The surface this binder covers is mostly beta strand: a run of hydrophobic side chains, bordered by charged residues, loops and part of a helix. It belongs to an FeS cluster biogenesis domain-containing protein from the Bacteroidota/Chlorobiota group, and the sequence used here may be just one domain of it.

Target: MNKFLPLEITSLALQEIKNIKQNKGIPAEYALRIGIRGGGCSASYLIGFDKPKPSDETYEIEDLQILIDKKHLMYLIDLQVDFEETSEGRGFTFTKKTK

Starting design, an 85-residue minibinder: QLNLPPDPTIEDVQNAIMDKVEKVEANGTPEEVRQVAEDLAEEAKRQAKEQGLKAIIDLSFRPVGDGLRPQIVMLALVPLSPEDQ

Modelled complex:
């Protein structure tokens, strides 16, 4: 039984992540890492490819392996990772759902 | 200006770049923010290569109010291959 991913990755973001992995020649053993940096009033998210570490919790969605360091998990719950593409720019967006 | 530690992680690269970009973002023009972010990304790639690593660092820039917000779109450190040399 697969673990339930504590955050949402939209279909558009997932496709872009897969495209980047293929287009940049990221080795097959690398997985998507989602993390968080900073403290206090300002935090920023990390998205990239990395190999598993012992401290990681591992998830899978549509054959994509996802790594989240256990120490980051509580800060990533209910995050939505989306991808925006406009004439003015392209990038991932990170939206934390609040009540 | 950039100082990657030995055997860097992707967190090390992100921290090194963004700690400096955030200072320019607060006080700089959009063109200064863009230039600093691009220069730091290139320097990180050079330092990674000196350690036998290929750094994949994709940047994007989004307008935010009157300013410009850099984002590292994708980050990876992979071993250099013969084709990368």
């Amino acid at each position: 039984m697969n673990k339930f991913l504590p955050l949402e990755i939209t279909s558009l973001a997932l496709q872009e992540i897969k495209n980047i992995k293929q287009n940049k020649g990221i080795p097959a053993e690398y997985a998507l890492r989602i993390g968080i940096r900073g403290g206090g009033c300002s935090a920023s998210y990390l998205i990239g490819f990395d190999k598993p570490k012992p401290s990681d919790e591992t998830y899978e969605i549509e054959d994509l392996q996802i790594l989240i360091d256990k120490k980051h998990l509580m800060y990533l719950i209910d995050l939505q990772v989306d991808f925006e593409e406009t004439s003015e720019g392209r990038g991932f967006t990170f939206t934390k759902k609040t009540k | 200006q950039l100082n990657l530690p030995p055997d860097p992680t992707i967190e090390d690269v992100q921290n090194a770049i963004m700690d400096k970009v955030e200072k320019v973002e607060a006080n700089g023009t959009p063109e200064e923010v863009r230039q600093v972010a691009e220069d730091l990304a290139e320097e990180a790639k050079r330092q990674a290569k000196e350690q036998g690593l290929k750094a994949i660092i994709d940047l994007s820039f989004r307008p935010v109010g009157d300013g410009l917000r850099p984002q590292i779109v994708m980050l990876a450190l992979v071993p250099l291959s013969p084709e990368d040399q």

All the structures and binding outcomes here are computed predictions, not measurements.

The starting binder meets the target with its first helix and two strands. On the helix, I10 and Q14 lean against target L46, while N15, D19 and E22 gather around target R37. The first strand supplies salt bridges, from D58 to target K24 and from R62 to target E84. On the second strand, M74 nestles among hydrophobic target residues and L75 pairs its backbone with that of target F49. Each variant is built on, and compared with, the best design so far, which we'll call the working design.

Should E11D and Q14I be adopted together, the target is predicted to be held more weakly. Both sit on the binder's first helix. D11 gains a salt bridge to target K53, but I14 keeps only target L46, giving up glutamine's contact with target R37 and its hydrogen bond to the backbone of target Y45. Binder I10 also loses some packing. Those losses may outweigh the new bridge, though neither substitution can be blamed separately. Both are dropped.

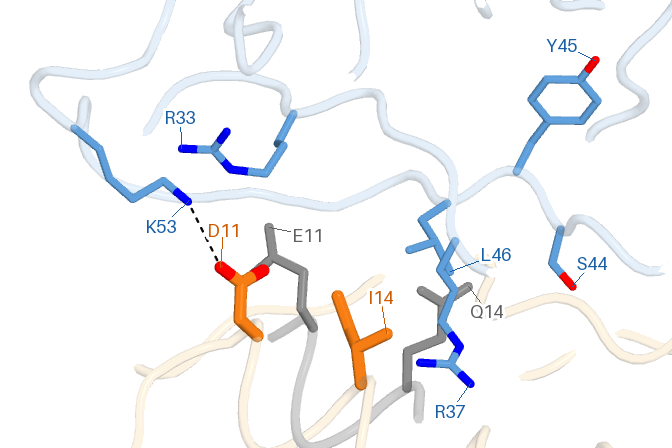
Q14I and E11D near target R37, Y45, L46 and K53, with old side chains in gray, new ones in orange and target residues in blue. Only one of the repeated predictions is pictured each time, with dashes for its possible hydrogen bonds; a bond that most other predictions lack is treated as absent in the text.

With V78I, the modelled binder appears to bind about as tightly as before. This second-strand residue rests on target P27 and Y30, and isoleucine's extra carbon reaches I26 in the same loop. Elsewhere, contacts with target F92 and E84 fall away, perhaps cancelling the gain. Valine stays.

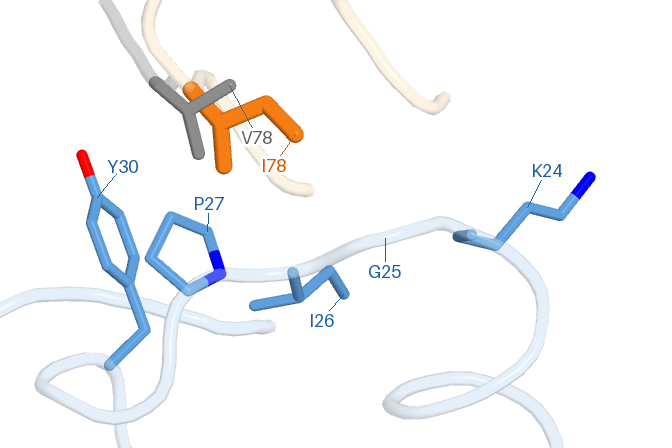
V78I beside target I26, P27 and Y30.

If the binder takes on E11Y and R62Q, its complex is expected to form about as readily. E11 only grazes the target, whereas tyrosine lies against target R33, L46 and H72. On the first strand, neutral Q62 loses arginine's salt bridge to target E84. The effects could offset each other, or both could be small. The pair is not kept.

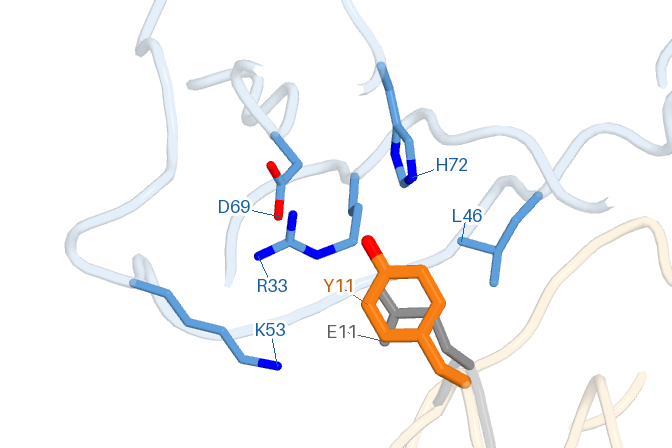
E11Y among target R33, L46 and H72.

For E11R, the predicted binding verdict is neutral. The long arginine finds hydrogen bonds that glutamate lacks, to target H72 and the backbone of target I36. Polar groups must give up bonds with water to make such contacts, which may be why these bring no clear benefit. The working design keeps E11.

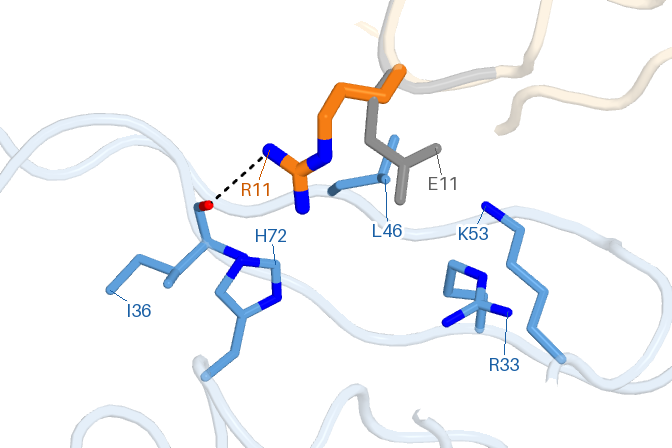
E11R with target I36, K53 and H72.

Following R62K, the computed complex is about equally stable. Lysine preserves the positive charge but makes no lasting contact, so the bridge to target E84 disappears, as does the hydrogen bond from binder Q71 to target F92. That suggests neither is essential. With nothing gained, R62 remains.

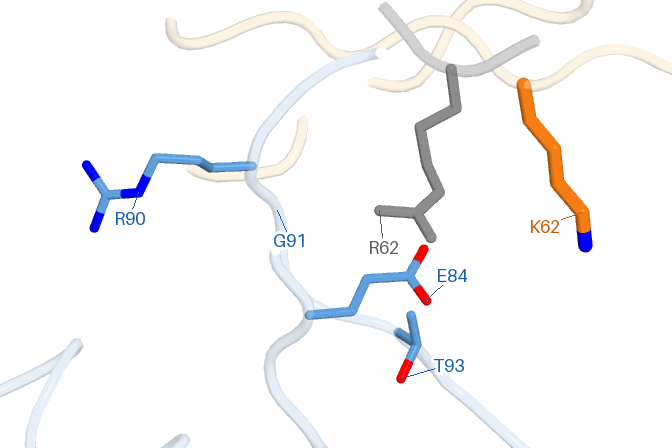
R62K near target E84, R90 and T93.

Should F61Y be adopted, the predicted grip on the target will be much the same. This first-strand phenylalanine only brushes target E88, and tyrosine finds no consistent partner, so the added hydroxyl probably has little to work with. The starting sequence is still the working design.

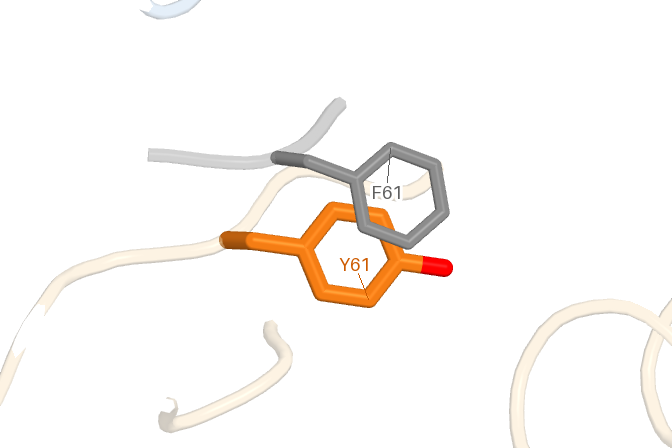
F61Y, with no target residue close enough to be drawn.

With V78K, the binder is predicted to bind less tightly. Lysine still touches target P27 but loses valine's contact with target Y30. Since isoleucine is tolerated here, this target loop seems to prefer a branched hydrophobic side chain to a flexible, charged one. Lysine is set aside.

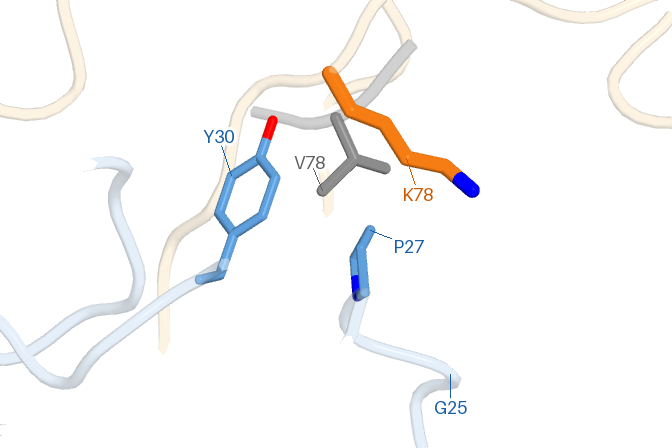
V78K next to target P27 and Y30.

If the binder undergoes A76E, its complex is expected to form far less readily. The small second-strand alanine sits against target F49. Glutamate keeps that contact and reaches target I26, but this puts a negative charge between hydrophobic side chains, where shedding water is likely to be costly. The binder's salt bridges to target K24 and E84 also vanish. Alanine stays.

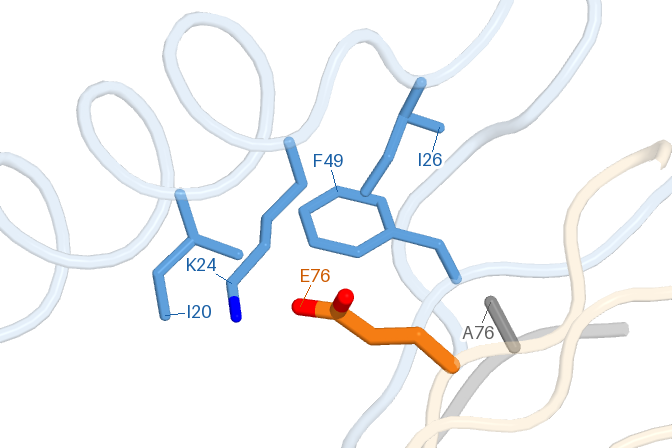
A76E among target I20, K24, I26 and F49.

Looking at Q71M with A76L, the computed binding verdict is unfavorable. Both make the second strand greasier. M71 trades glutamine's hydrogen bond to the backbone of target F92 for packing against target F94, and L76 touches target I26 as well as F49. The lost bond or crowding at position 76 could be responsible, but this variant cannot separate them. Neither is retained.

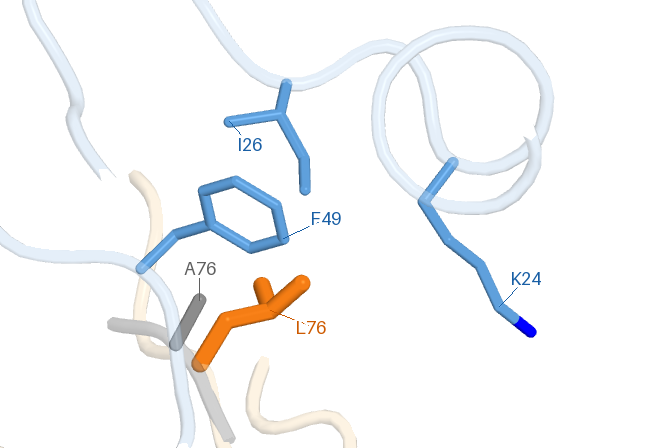
A76L beside target K24, I26 and F49.

Following L75I, the complex is predicted to be more stable. Leucine's backbone hydrogen-bonds to that of target F49, and with isoleucine the pairing extends to target I47. Isoleucine branches at its beta carbon and favors an extended backbone, so it plausibly helps the binder's second strand lie along the target's strand. A side chain can matter through the shape it gives the main chain. L75I joins the working design.

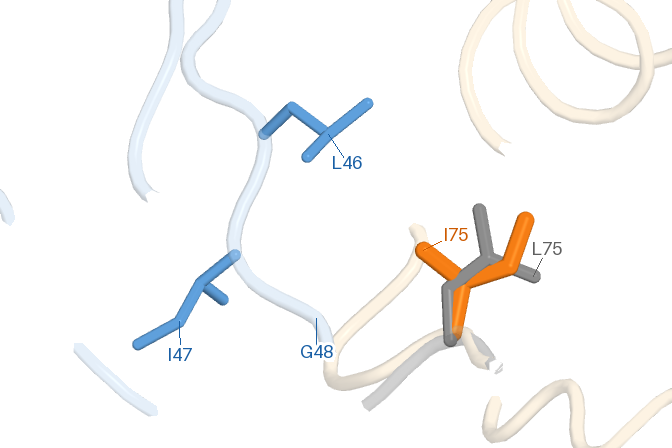
L75I alongside target L46, I47 and G48.

Should I56W be adopted, the target is expected to be held more weakly. On the first strand, tryptophan keeps isoleucine's contact with target K24 and adds target I26, while binder V73 parts from target F92. The bulky ring may nudge the neighboring strand out of position. I56 is kept.

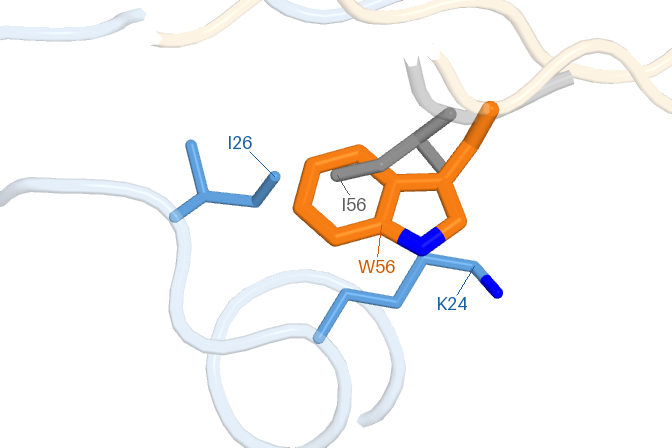
I56W near target K24 and I26.

With Q14F, the modelled binder appears to bind more tightly. In the working design, glutamine touches target R37 and L46. Phenylalanine keeps both and spreads across target S44 and Y45, and binder I75 now meets target L46 too. A broad, flat ring seems well suited to filling the space between the binder's helix and these target strands. Q14F is carried forward with L75I.

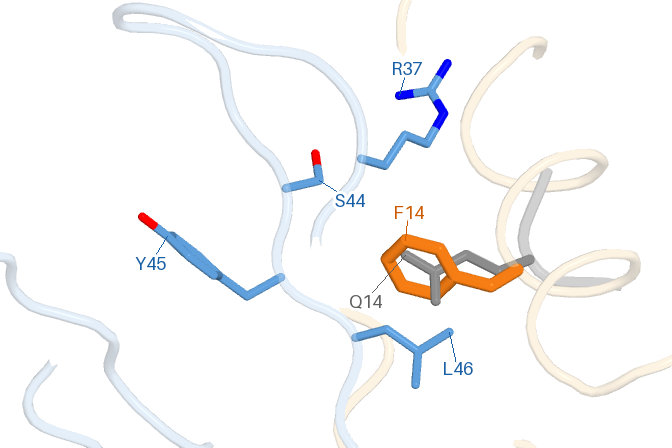
Q14F against target R37, S44, Y45 and L46.

If the binder undergoes A76T, its complex is predicted to form less readily. Threonine retains alanine's packing with target F49, hydrogen-bonds to that residue's backbone and reaches target I26. However, binder D58 loses its salt bridge to target K24. A larger side chain here may disturb its surroundings, though the contacts alone do not settle the cause. The working design is unchanged.

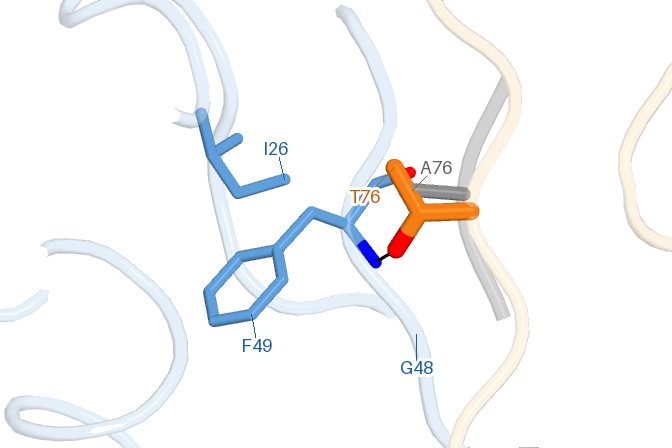
A76T with target I26, G48 and F49.

For S60Q, the predicted effect on binding is unfavorable. Both side chains hydrogen-bond from the first strand to the backbone of target R90. Glutamine also touches target G89, but binder P63 loses contact with target E88. Perhaps the shorter serine lets this stretch of the target sit closer. S60 stays.

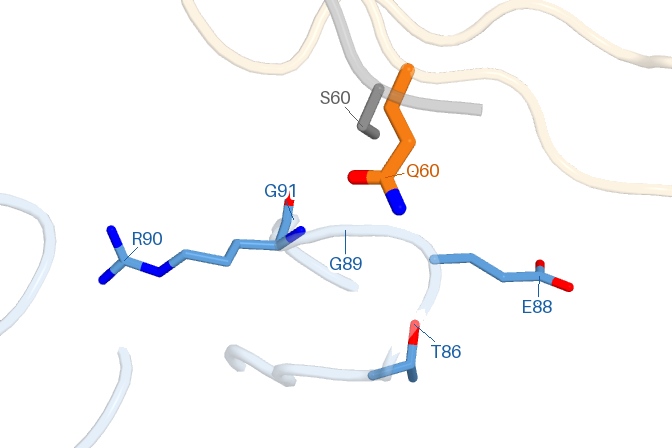
S60Q near target E88, G89 and R90.

Following D58Q, the computed complex is less stable. Aspartate's salt bridge to target K24 gives way to simple packing by a neutral side chain, and the bridge from binder R62 to target E84 goes too. Losing the charge pairing at the target's helix is a reasonable explanation. D58 is retained.

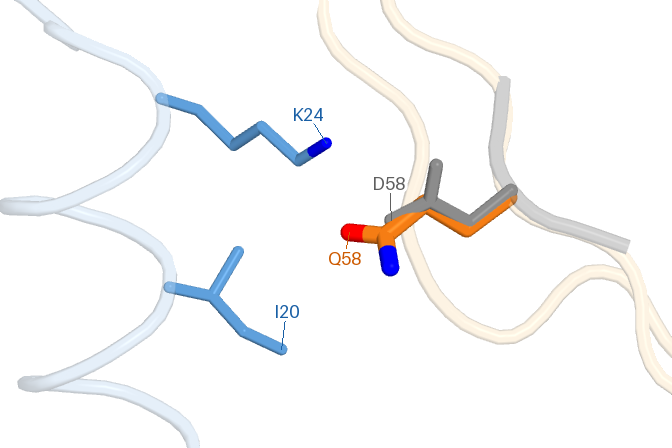
D58Q beside target I20 and K24.

Should P70L and A76T be adopted together, the target is predicted to be held more tightly. P70, on the second strand, has no lasting target contact, whereas L70 hydrogen-bonds through its backbone to target S44. Binder R69 gains a bond to the backbone of target S42, and binder M18 settles against target S44. T76 makes the same contacts as when tried alone, and the salt bridges to target K24 and E84 are lost.

Because A76T alone does worse on this same background, the gain points to P70L, either by itself or in cooperation with threonine. Proline has a constrained backbone and no amide hydrogen, so replacing it probably lets the strand pair farther along the target. Both substitutions enter the working design.

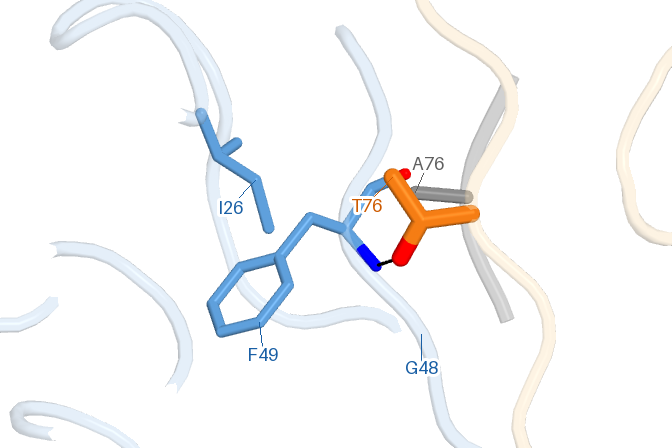
A76T, in the variant that also carries P70L, with target I26, G48 and F49.

With L70Q, the binder is predicted to bind less tightly. Glutamine lies against target Y45 and F94 and hydrogen-bonds to the latter's backbone, but position 70 no longer bonds to target S44. Binder R69 also lets go of target S42 and A43. The polar side chain seems to draw this end of the strand into a less favorable arrangement, so simply being free of proline may not be enough. Leucine stays.

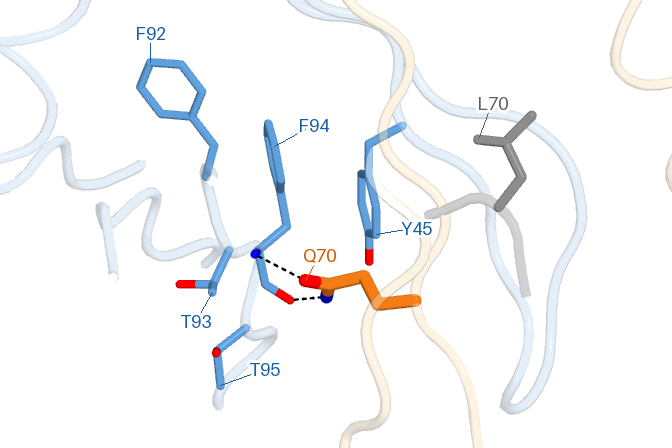
L70Q near target Y45, F92 and F94, with the old binder laid onto the new pose.

If the binder undergoes F14M, its complex is expected to form far less readily. Methionine still reaches target R37, S44 and L46, but misses target Y45. Binder Q71 also loses its backbone pairing with that tyrosine, and binder M18 leaves target S44. Some packing is gained at binder V73 and M74, evidently too little to compensate. The rigid ring may brace the very stretch of target that the second strand pairs with. F14 is kept.

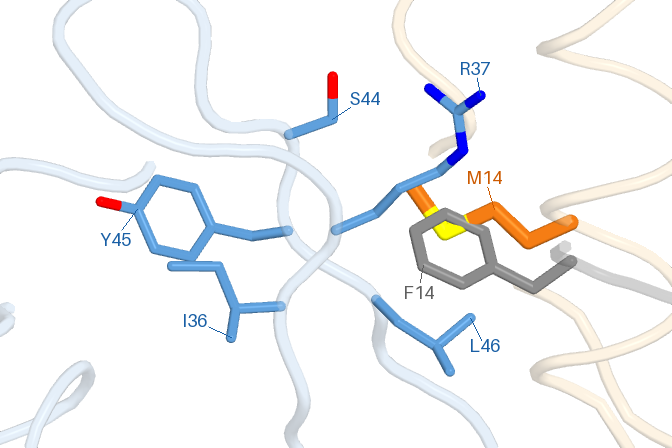
F14M among target R37, S44, Y45 and L46.

The best design overall carries Q14F, P70L, L75I and A76T. Its predicted binding is far better than the starting design's, and its interface is modelled with confidence.

Final design: QLNLPPDPTIEDVFNAIMDKVEKVEANGTPEEVRQVAEDLAEEAKRQAKEQGLKAIIDLSFRPVGDGLRLQIVMITLVPLSPEDQ

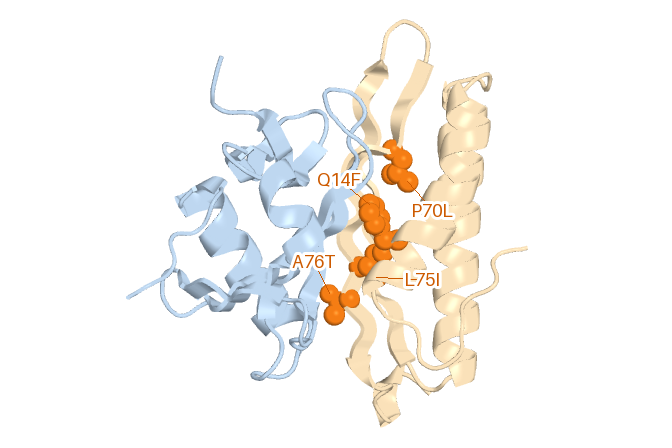
The final complex, with the target in pale blue, the binder in pale orange and the side chains changed by Q14F, P70L, L75I and A76T as orange spheres.

For this target, the predictions favor a binder strand that runs along target S42 to F49, pairing backbone to backbone with target Y45 and I47. On that strand, they prefer leucine to proline or glutamine at binder position 70, and beta-branched isoleucine to leucine at 75. Position 78 suits valine or isoleucine against target Y30. Binder I72 and M74 add hydrophobic packing, though neither is varied here.

On the binder's helix, the predictions favor an aromatic ring at position 14, where phenylalanine covers target R37, S44, Y45 and L46. Nearby, the untested N15, D19 and E22 give target R37 polar and acidic partners. On the first strand, I56, acidic D58 and small S60 each beat the alternative tried, although the final model does without the salt bridge from D58. Binder positions 11, 61 and 62 offer no clear gain.

What the predictions discourage is charge against the target's hydrophobic patches, above all glutamate at binder position 76 and also lysine at 78, along with tryptophan's bulk at 56 and the loss of the ring at 14. Position 76 looks safest kept small, with threonine coming out ahead only alongside L70. Extra side-chain contacts alone often bring no predicted benefit, and the gains come where the binder extends its backbone bonding to the target's strand or lays a ring across it.